The target was UPF0435 protein BLi00816/BL03111 from Bacillus licheniformis.

Target sequence: MSDQKTAELNKMIEEISQKLNMLNIGVIKAEDFSNEKLEDLEYLHQMVMKKKSFSPSEMQAIAEELAALRK

Starting antibody Fv, with heavy (HC) and light (LC) chains each numbered sequentially: VH: EVQLVESGAEVKKPGSSVKVSCKASGDAFYVLRLSWVRQAPGQGLEWMGGIATLRGKTNYAQKFQGRVTITADESTSTAYMELSSLRSEDTAVYYCARLSVFLLENGDWIAALDVWGQGTTVTVSS VL: QSALTQPASVSGSLGQSVTISCTGSSSDGGGSLRVSWYQQHPGKAPNLMIYDTNRASGVSNRFSGSKSGNTASLTISGLQAEDEADYYCSSVDSDDNVVFGGGTKLTVL

Predicted starting complex, target first:
């Protein structure tokens, strides 16, 4: 994975973290994702950035999905 | 808190198909991971397959590949498991369960089935 | 994930402790075995009790999980009549493929 692609993916993870006020997401990095899971991460990021607000149950489920995509 | 409610008991003939539903409560269906697990009378738990609802990606146990189809309908917050070419040994209770991911203190993760439906009894009688 | 092996049955007296083992086959990538444990009473759905070595929410501290090498263990202390049930270990790989052990019937004497 190129340095530019890695930086883009780490930015997506950071943006999800900030929008959902998630703690400790910084332990999740782009290199933790297999190539097959990168499209899922990009899709999750796109969906999260489109929604204006999230319930606590949605926030928890999104955090769990992000962790599940990691490996 | 997510709750999973399954469809009612079914009696089927050999060679037919059954489609069991699993309705999830709450507003997070679009990012759930669901599994189907069956249990024949007096037997252990047997995983059949699952679905990650985010993009509808499925995975199936090799034993059921080609006979099982798992789908999700976001508009009704419902997942479905269809098992075709039924045989008497397919008589079982069919559970849906939510697969959740737990982060461990060392940064690793473990997935586990933390919410279970009540089970759907399917009887295949010759 | 490879097969998970459990004893078919274990028994213990009220107030004592019992341990149920779960052994993975070799070649699980060199790390410690990570399993979850489920309790199932007759006619009921399974309940998650332990994930890795942590208790699920609401689970009594009489239940504990441990692991060493390729073996995980569920220990139930202070046995009570309601602990009589079937117990399953399970593992899940990175692709969400799930394997269950064969299950262990616990009899409380």
């Amino acid at each position: 994975m190129s340095d530019q692609k890695t930086a883009e993916l780490n930015k997506m993870i950071e943006e999800i973290s900030q929008k959902l006020n998630m703690l400790n997401i910084g332990v999740i990095k782009a290199e933790d994702f297999s190539n097959e899971k990168l499209e899922d991460l990009e899709y999750l990021h796109q969906m999260v950035m489109k929604k204006k607000s999230f319930s606590p149950s949605e926030m928890q489920a999104i955090a769990e999905e992000l962790a599940a995509l990691r490996k | 808190e997510v709750q999973l409610v399954e469809s009612g008991a079914e009696v089927k003939k050999p060679g037919s198909s059954v489609k069991v539903s699993c309705k999830a409560s709450g507003d997070a269906f679009y990012v759930l991971r669901l599994s189907w697990v069956r249990q024949a009378p007096g037997q252990g738990l047997e995983w059949m397959g699952g679905i990650a609802t985010l993009r509808g990606k499925t995975n199936y146990a090799q034993k059921f590949q080609g006979r099982v189809t798992i789908t999700a309908d976001e508009s009704t917050s419902t997942a479905y498991m269809e098992l075709s070419s039924l045989r008497s040994e397919d008589t079982a209770v069919y559970y849906c369960a939510r697969l959740s991911v737990f982060l461990l203190e060392n940064g690793d993760w473990i997935a586990a089935l933390d919410v279970w439906g009540q089970g759907t009894t399917v009887t295949v009688s010759s | 994930q490879s097969a998970l092996t459990q004893p078919a049955s274990v028994s213990g007296s009220l107030g004592q402790s019992v341990t149920i083992s779960c052994t993975g086959s070799s070649s699980d990538g060199g790390g410690s075995l990570r399993v979850s444990w489920y309790q199932q009473h007759p006619g009921k759905a399974p309940n998650l009790m332990i994930y890795d070595t942590n208790r699920a929410s609401g689970v009594s501290n009489r239940f504990s999980g441990s692991k060493s090498g390729n073996t995980a263990s569920l220990t139930i202390s202070g046995l009570q009549a309601e602990d009589e049930a079937d117990y399953y270990c399970s593992s899940v790989d990175s692709d969400d493929n799930v394997v269950f052990g064969g299950g262990t019937k616990l009899t409380v004497l």

All structures and binding effects described here were predicted by computation, not measured.

The first candidate, HC Y30F, replaced a CDR-H1 tyrosine that lay against target M47 and hydrogen-bonded to E58. It was predicted to bind more weakly than the starting design, which remained the parent sequence. Phenylalanine touched target M47, K51 and I62 but not E58, suggesting that the hydroxyl mattered.

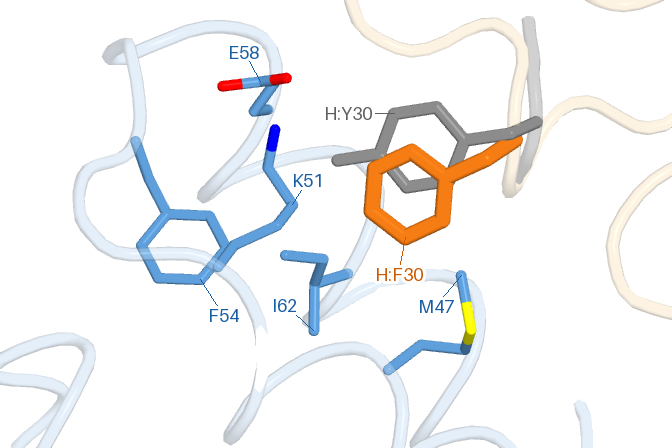
HC Y30F, with the old side chain gray, the new one orange, and target M47, K51, E58 and I62 blue. Throughout, dashed lines are the polar contacts of just the one model drawn; the discussion ignores those that don't recur across predictions.

HC L54F changed a CDR-H2 leucine nestled among target Y43, L44, M47 and E65. The modelled interface was far worse than the parent's. No reliable pose emerged, possibly because the rigid ring was too bulky for this site.

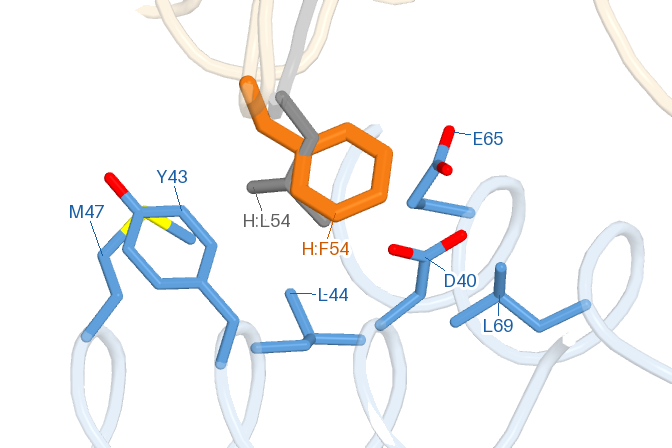
HC L54F with target Y43, L44, M47 and E65.

HC R55P removed a CDR-H2 arginine that formed salt bridges with target E39 and D40 and rested on Y43. Predicted binding was much poorer than the parent's. The complex could not be placed confidently; proline cannot pair with acidic residues and may also have distorted the loop.

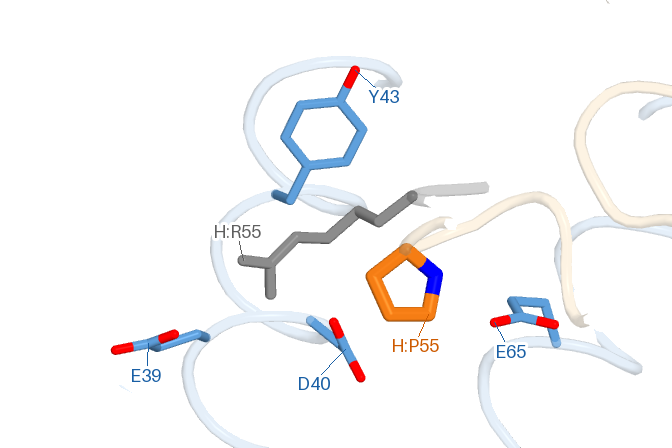
HC R55P laid onto the parent pose, with target E39, D40 and Y43.

HC W109E + LC D96V altered a CDR-H3 tryptophan that grazed target R70 and a CDR-L3 aspartate without persistent target contact. Computed affinity was lower than the parent's. The glutamate formed a salt bridge with target R70, but HC R33 and L54 lost some packing, which may have outweighed it. Neither substitution was tested alone.

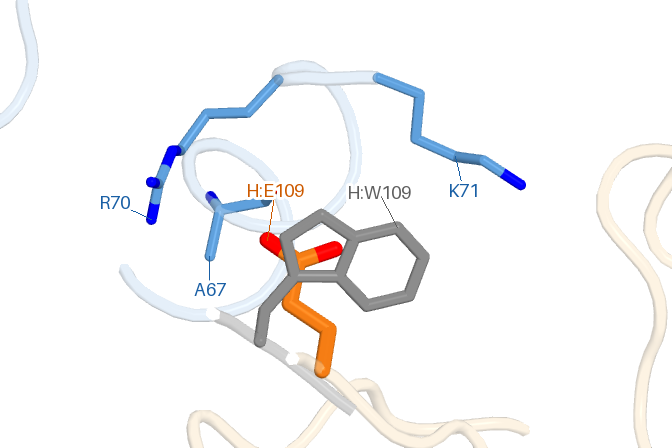
HC W109E with target A67, R70 and K71.

LC S94I replaced a CDR-L3 serine that touched target K71 and made a backbone hydrogen bond to K37. The variant was predicted to be neither stronger nor weaker as a binder, and the parent was kept. Isoleucine retained the packing without the hydrogen bond, suggesting that this bond contributed little.

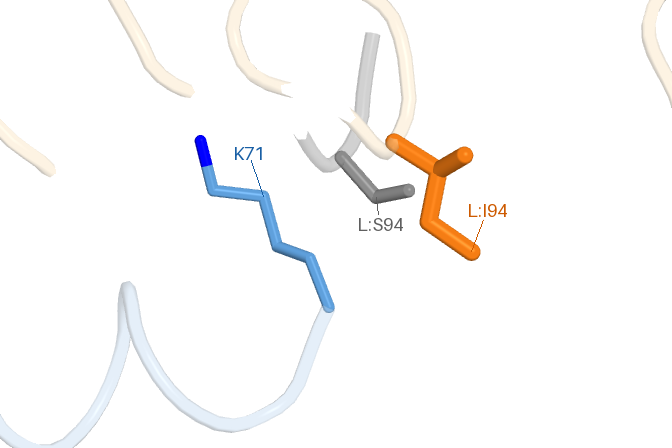
LC S94I with target K71.

HC R55S + LC S94L exchanged the arginine paired with target E39 and D40 and the serine beside target K37 and K71. The predicted interface was far poorer than the parent's. No dependable pose was obtained; loss of the salt bridges was a plausible cause, although the substitutions were not separated.

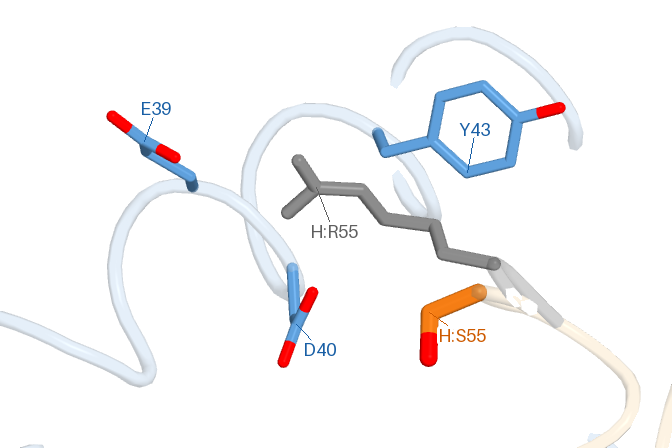
HC R55S laid onto the parent pose, with target E39, D40 and Y43.

LC S94G removed the side chain that touched target K71. Modelled binding was on par with that of the parent sequence, which was retained. Glycine kept only the backbone bond to target K37, so the serine side chain appeared dispensable.

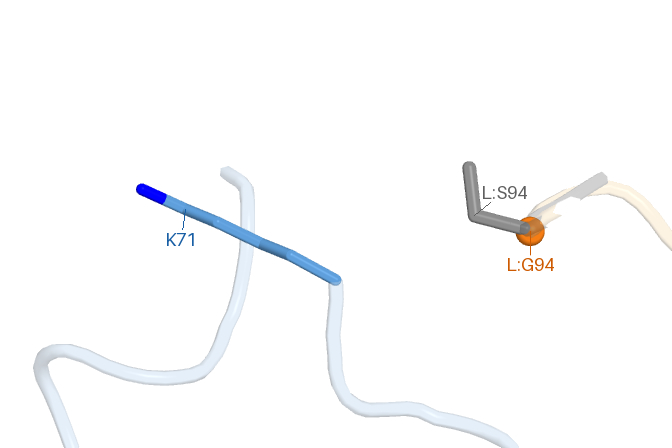
LC S94G with target K71.

HC S100R + LC S94T changed a CDR-H3 serine that brushed target E64 and the serine contacting target K37 and K71. Predicted affinity was higher, and this candidate became the parent sequence. Arginine lay against target E64 in a salt bridge, threonine kept the backbone bond to K37, and HC W109 reached target A68. The new charge pair may have helped, but its effect was not isolated.

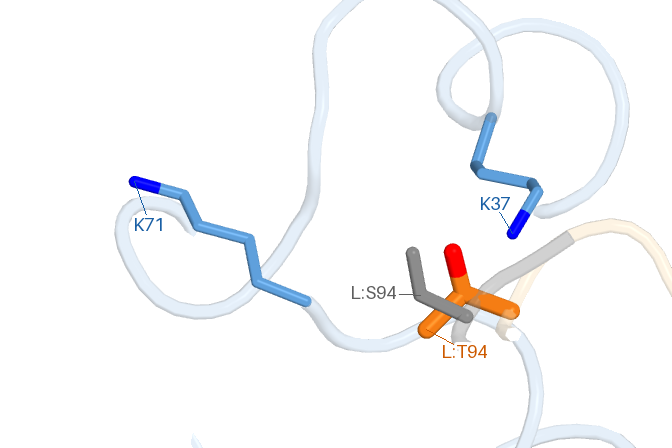
LC S94T with target K37 and K71.

HC G107A + LC T94I altered residues whose backbones hydrogen-bonded to target R70 and K37, respectively. The variant was expected to bind about as strongly as the parent and was not adopted. Both bonds persisted, presumably because they needed no particular side chain, and isoleucine added contact with target K71.

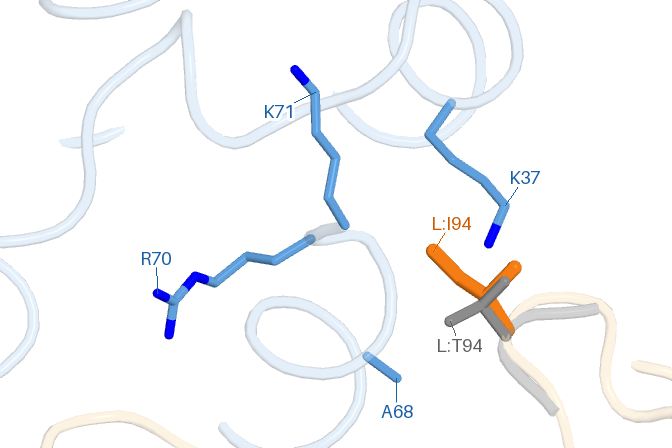
LC T94I with target K37, A68, R70 and K71.

HC D27I + HC L54H replaced a CDR-H1 aspartate, hydrogen-bonded to target S55 and S57 near the like-charged E58, and the leucine against target Y43, L44 and E65. The computed interface was much worse than the parent's. The pose was uncertain; lost hydrogen bonds, a polar ring at a largely hydrophobic site, or both could have been responsible.

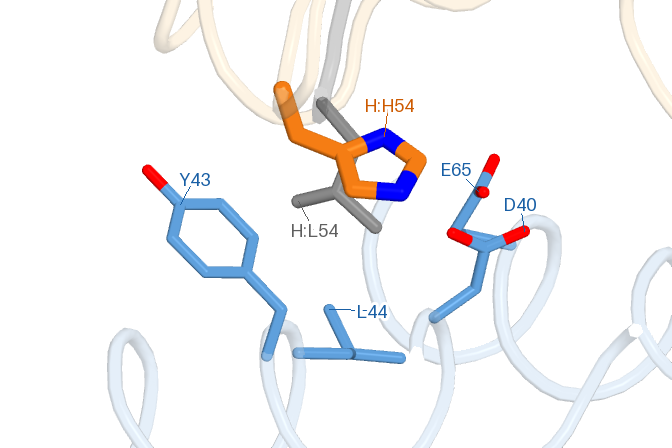
HC L54H with target D40, Y43, L44 and E65.

HC Y30K exchanged the tyrosine that now touched target K51 while hydrogen-bonding to E58. Predicted binding was worse than the parent's. Lysine contacted only target M47, suggesting that a flexible positive side chain could not stand in for tyrosine at E58.

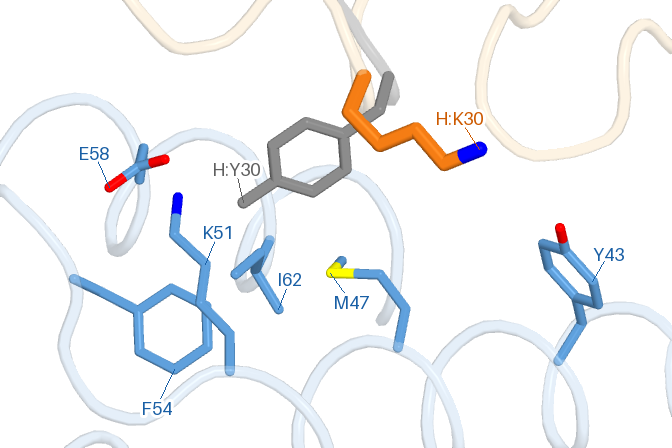
HC Y30K with target M47, K51 and E58.

HC V31I + HC R100S enlarged a CDR-H1 valine resting on target A61 and I62 and removed the arginine paired with target E64. Modelled affinity was similar, leaving the parent unchanged. Isoleucine additionally reached target E65, while serine scarcely met E64. Either the effects offset each other or both were small.

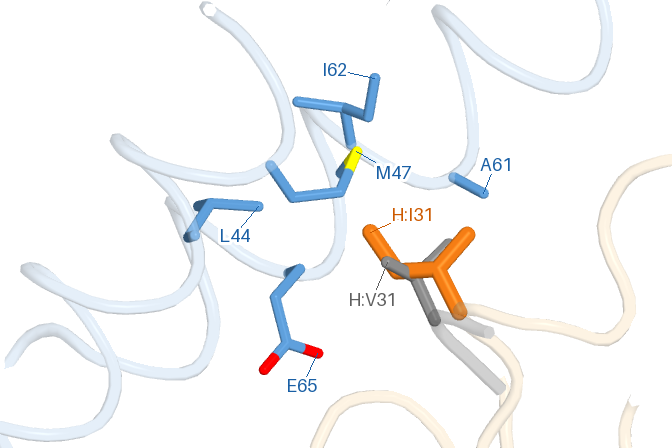
HC V31I with target A61, I62 and E65.

HC L54V shortened the leucine lying against target Y43, L44 and E65. The variant was predicted to be a weaker binder than the parent. Valine touched target Y43, M47 and E65 but missed L44. Together with the ring substitutions, this suggested a site closely fitted to leucine.

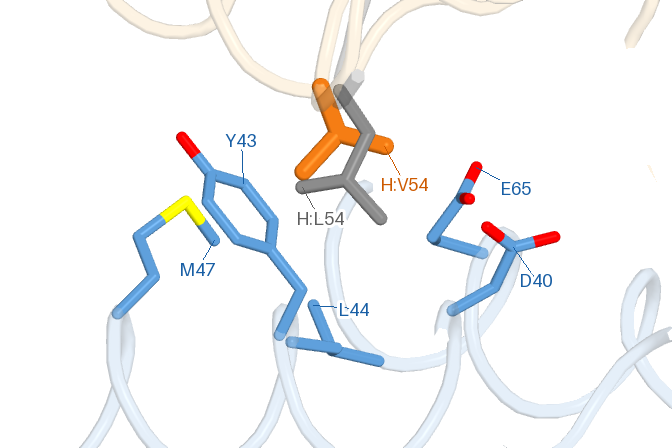
HC L54V with target Y43, L44, M47 and E65.

HC V101Q replaced a CDR-H3 valine in contact with target E64 and A68. The modelled interface was better, and the substitution entered the parent sequence. Glutamine kept those contacts, reached target A67 and made a backbone hydrogen bond to E64, while HC R33 regained target A68. The longer side chain may have seated the loop better along this helix.

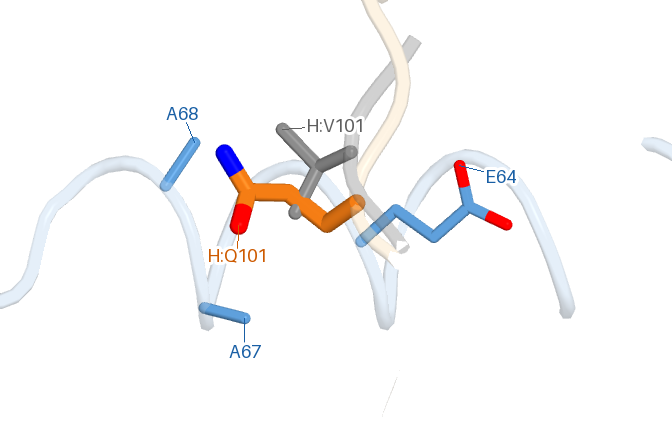
HC V101Q with target E64, A67 and A68.

HC V31I + LC T94S changed the valine now touching target A61, I62 and E65 and the threonine contacting target K37 and K71. Predicted binding matched that of the parent, which was kept. Both positions held their contacts, as seemed reasonable for conservative changes. LC D95 gained a salt bridge to target K37, while HC L54 lost target E65.

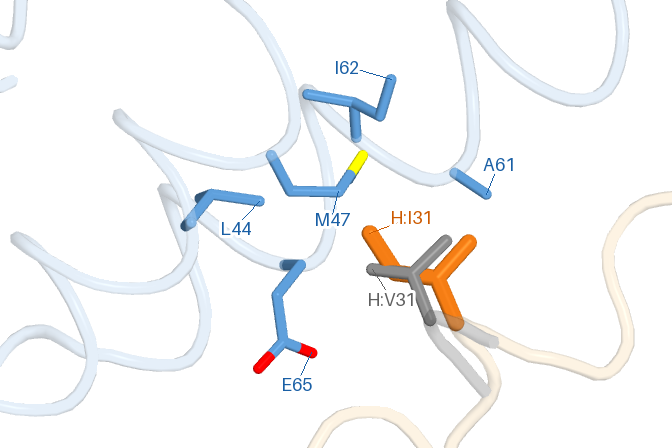
HC V31I with target M47, A61, I62 and E65.

HC R33I removed a CDR-H1 arginine that formed a salt bridge with target E65 and leaned on A68. Computed affinity was far lower than the parent's. No trustworthy pose resulted, consistent with the charge pair acting as an anchor that a hydrophobic residue could not replace.

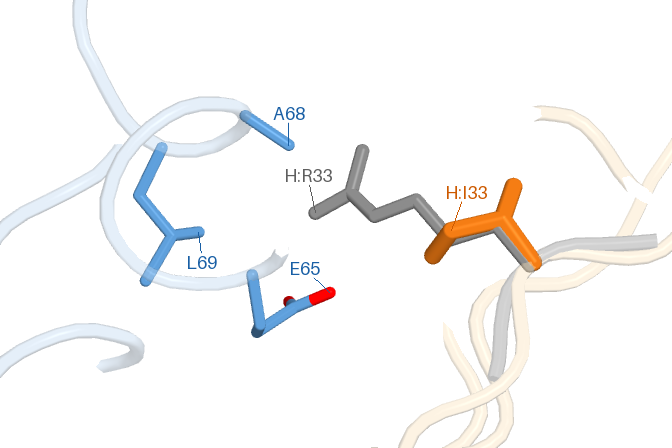
HC R33I laid onto the parent pose, with target E65, A68 and L69.

HC Y30R + HC R55L replaced the tyrosine contacting target M47 and E58 and the arginine paired with target E39 and D40. The variant was predicted to be a much weaker binder than the parent. HC R30 touched target M47 and hydrogen-bonded to Y43 instead of E58; HC L55 lay on target D40 and Y43 without salt bridges. Both losses probably contributed, given the earlier candidates.

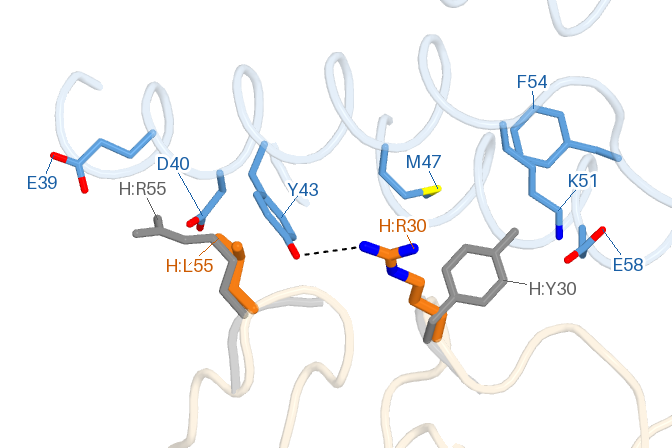
HC Y30R + HC R55L with target E39, D40, Y43, M47 and E58.

HC D114G changed a CDR-H3 aspartate that had no lasting target contact. The predicted interface was better than the parent's, and the substitution was carried forward. Glycine made no steady contact either, but HC R98 gained a salt bridge with target E64. Removing the aspartate may have freed that arginine from an internal charge pair.

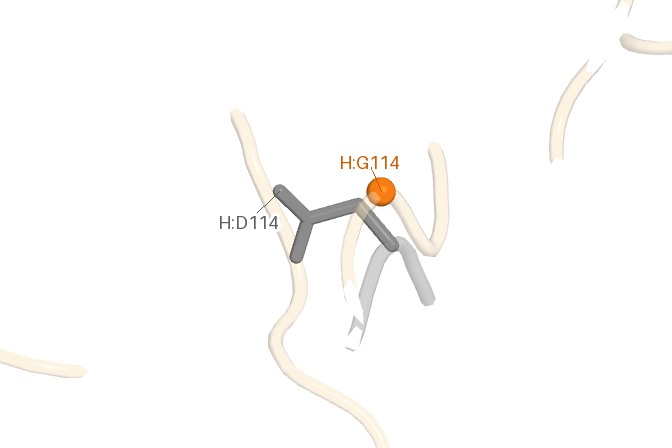
HC D114G, with no target residue close enough to be drawn.

The best design overall carried HC S100R + HC V101Q + HC D114G + LC S94T. It was predicted to bind far better than the starting design, with a confidently modelled interface.

Final sequence: VH: EVQLVESGAEVKKPGSSVKVSCKASGDAFYVLRLSWVRQAPGQGLEWMGGIATLRGKTNYAQKFQGRVTITADESTSTAYMELSSLRSEDTAVYYCARLRQFLLENGDWIAALGVWGQGTTVTVSS VL: QSALTQPASVSGSLGQSVTISCTGSSSDGGGSLRVSWYQQHPGKAPNLMIYDTNRASGVSNRFSGSKSGNTASLTISGLQAEDEADYYCSSVDTDDNVVFGGGTKLTVL

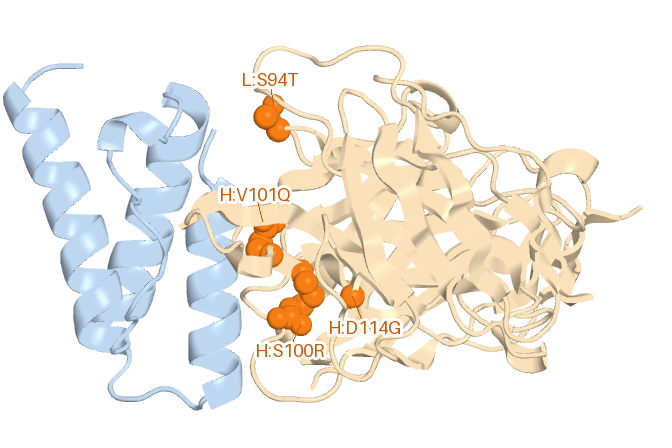
The final complex, with the target pale blue, the binder pale orange and side chains differing from the start as orange spheres.

The predictions favored a binder that met the target's acidic helices with positive side chains: HC R55 at target E39 and D40, supported by HC K57 at D40; HC R33 at target E65; and HC R98 and R100 at target E64, although the separate benefit of HC R100 remained unclear. They also favored leucine at HC 54 against target Y43 and L44, tyrosine at HC 30 bonded to target E58, glutamine at HC 101 along target E64, A67 and A68, and glycine over aspartate at HC 114. HC 31 appeared to accept valine or isoleucine, and LC 94 tolerated several side chains. The predictions argued against removing HC R33 or R55, giving HC 54 a ring or a shorter side chain, and giving up the hydrogen bond from HC Y30 to target E58.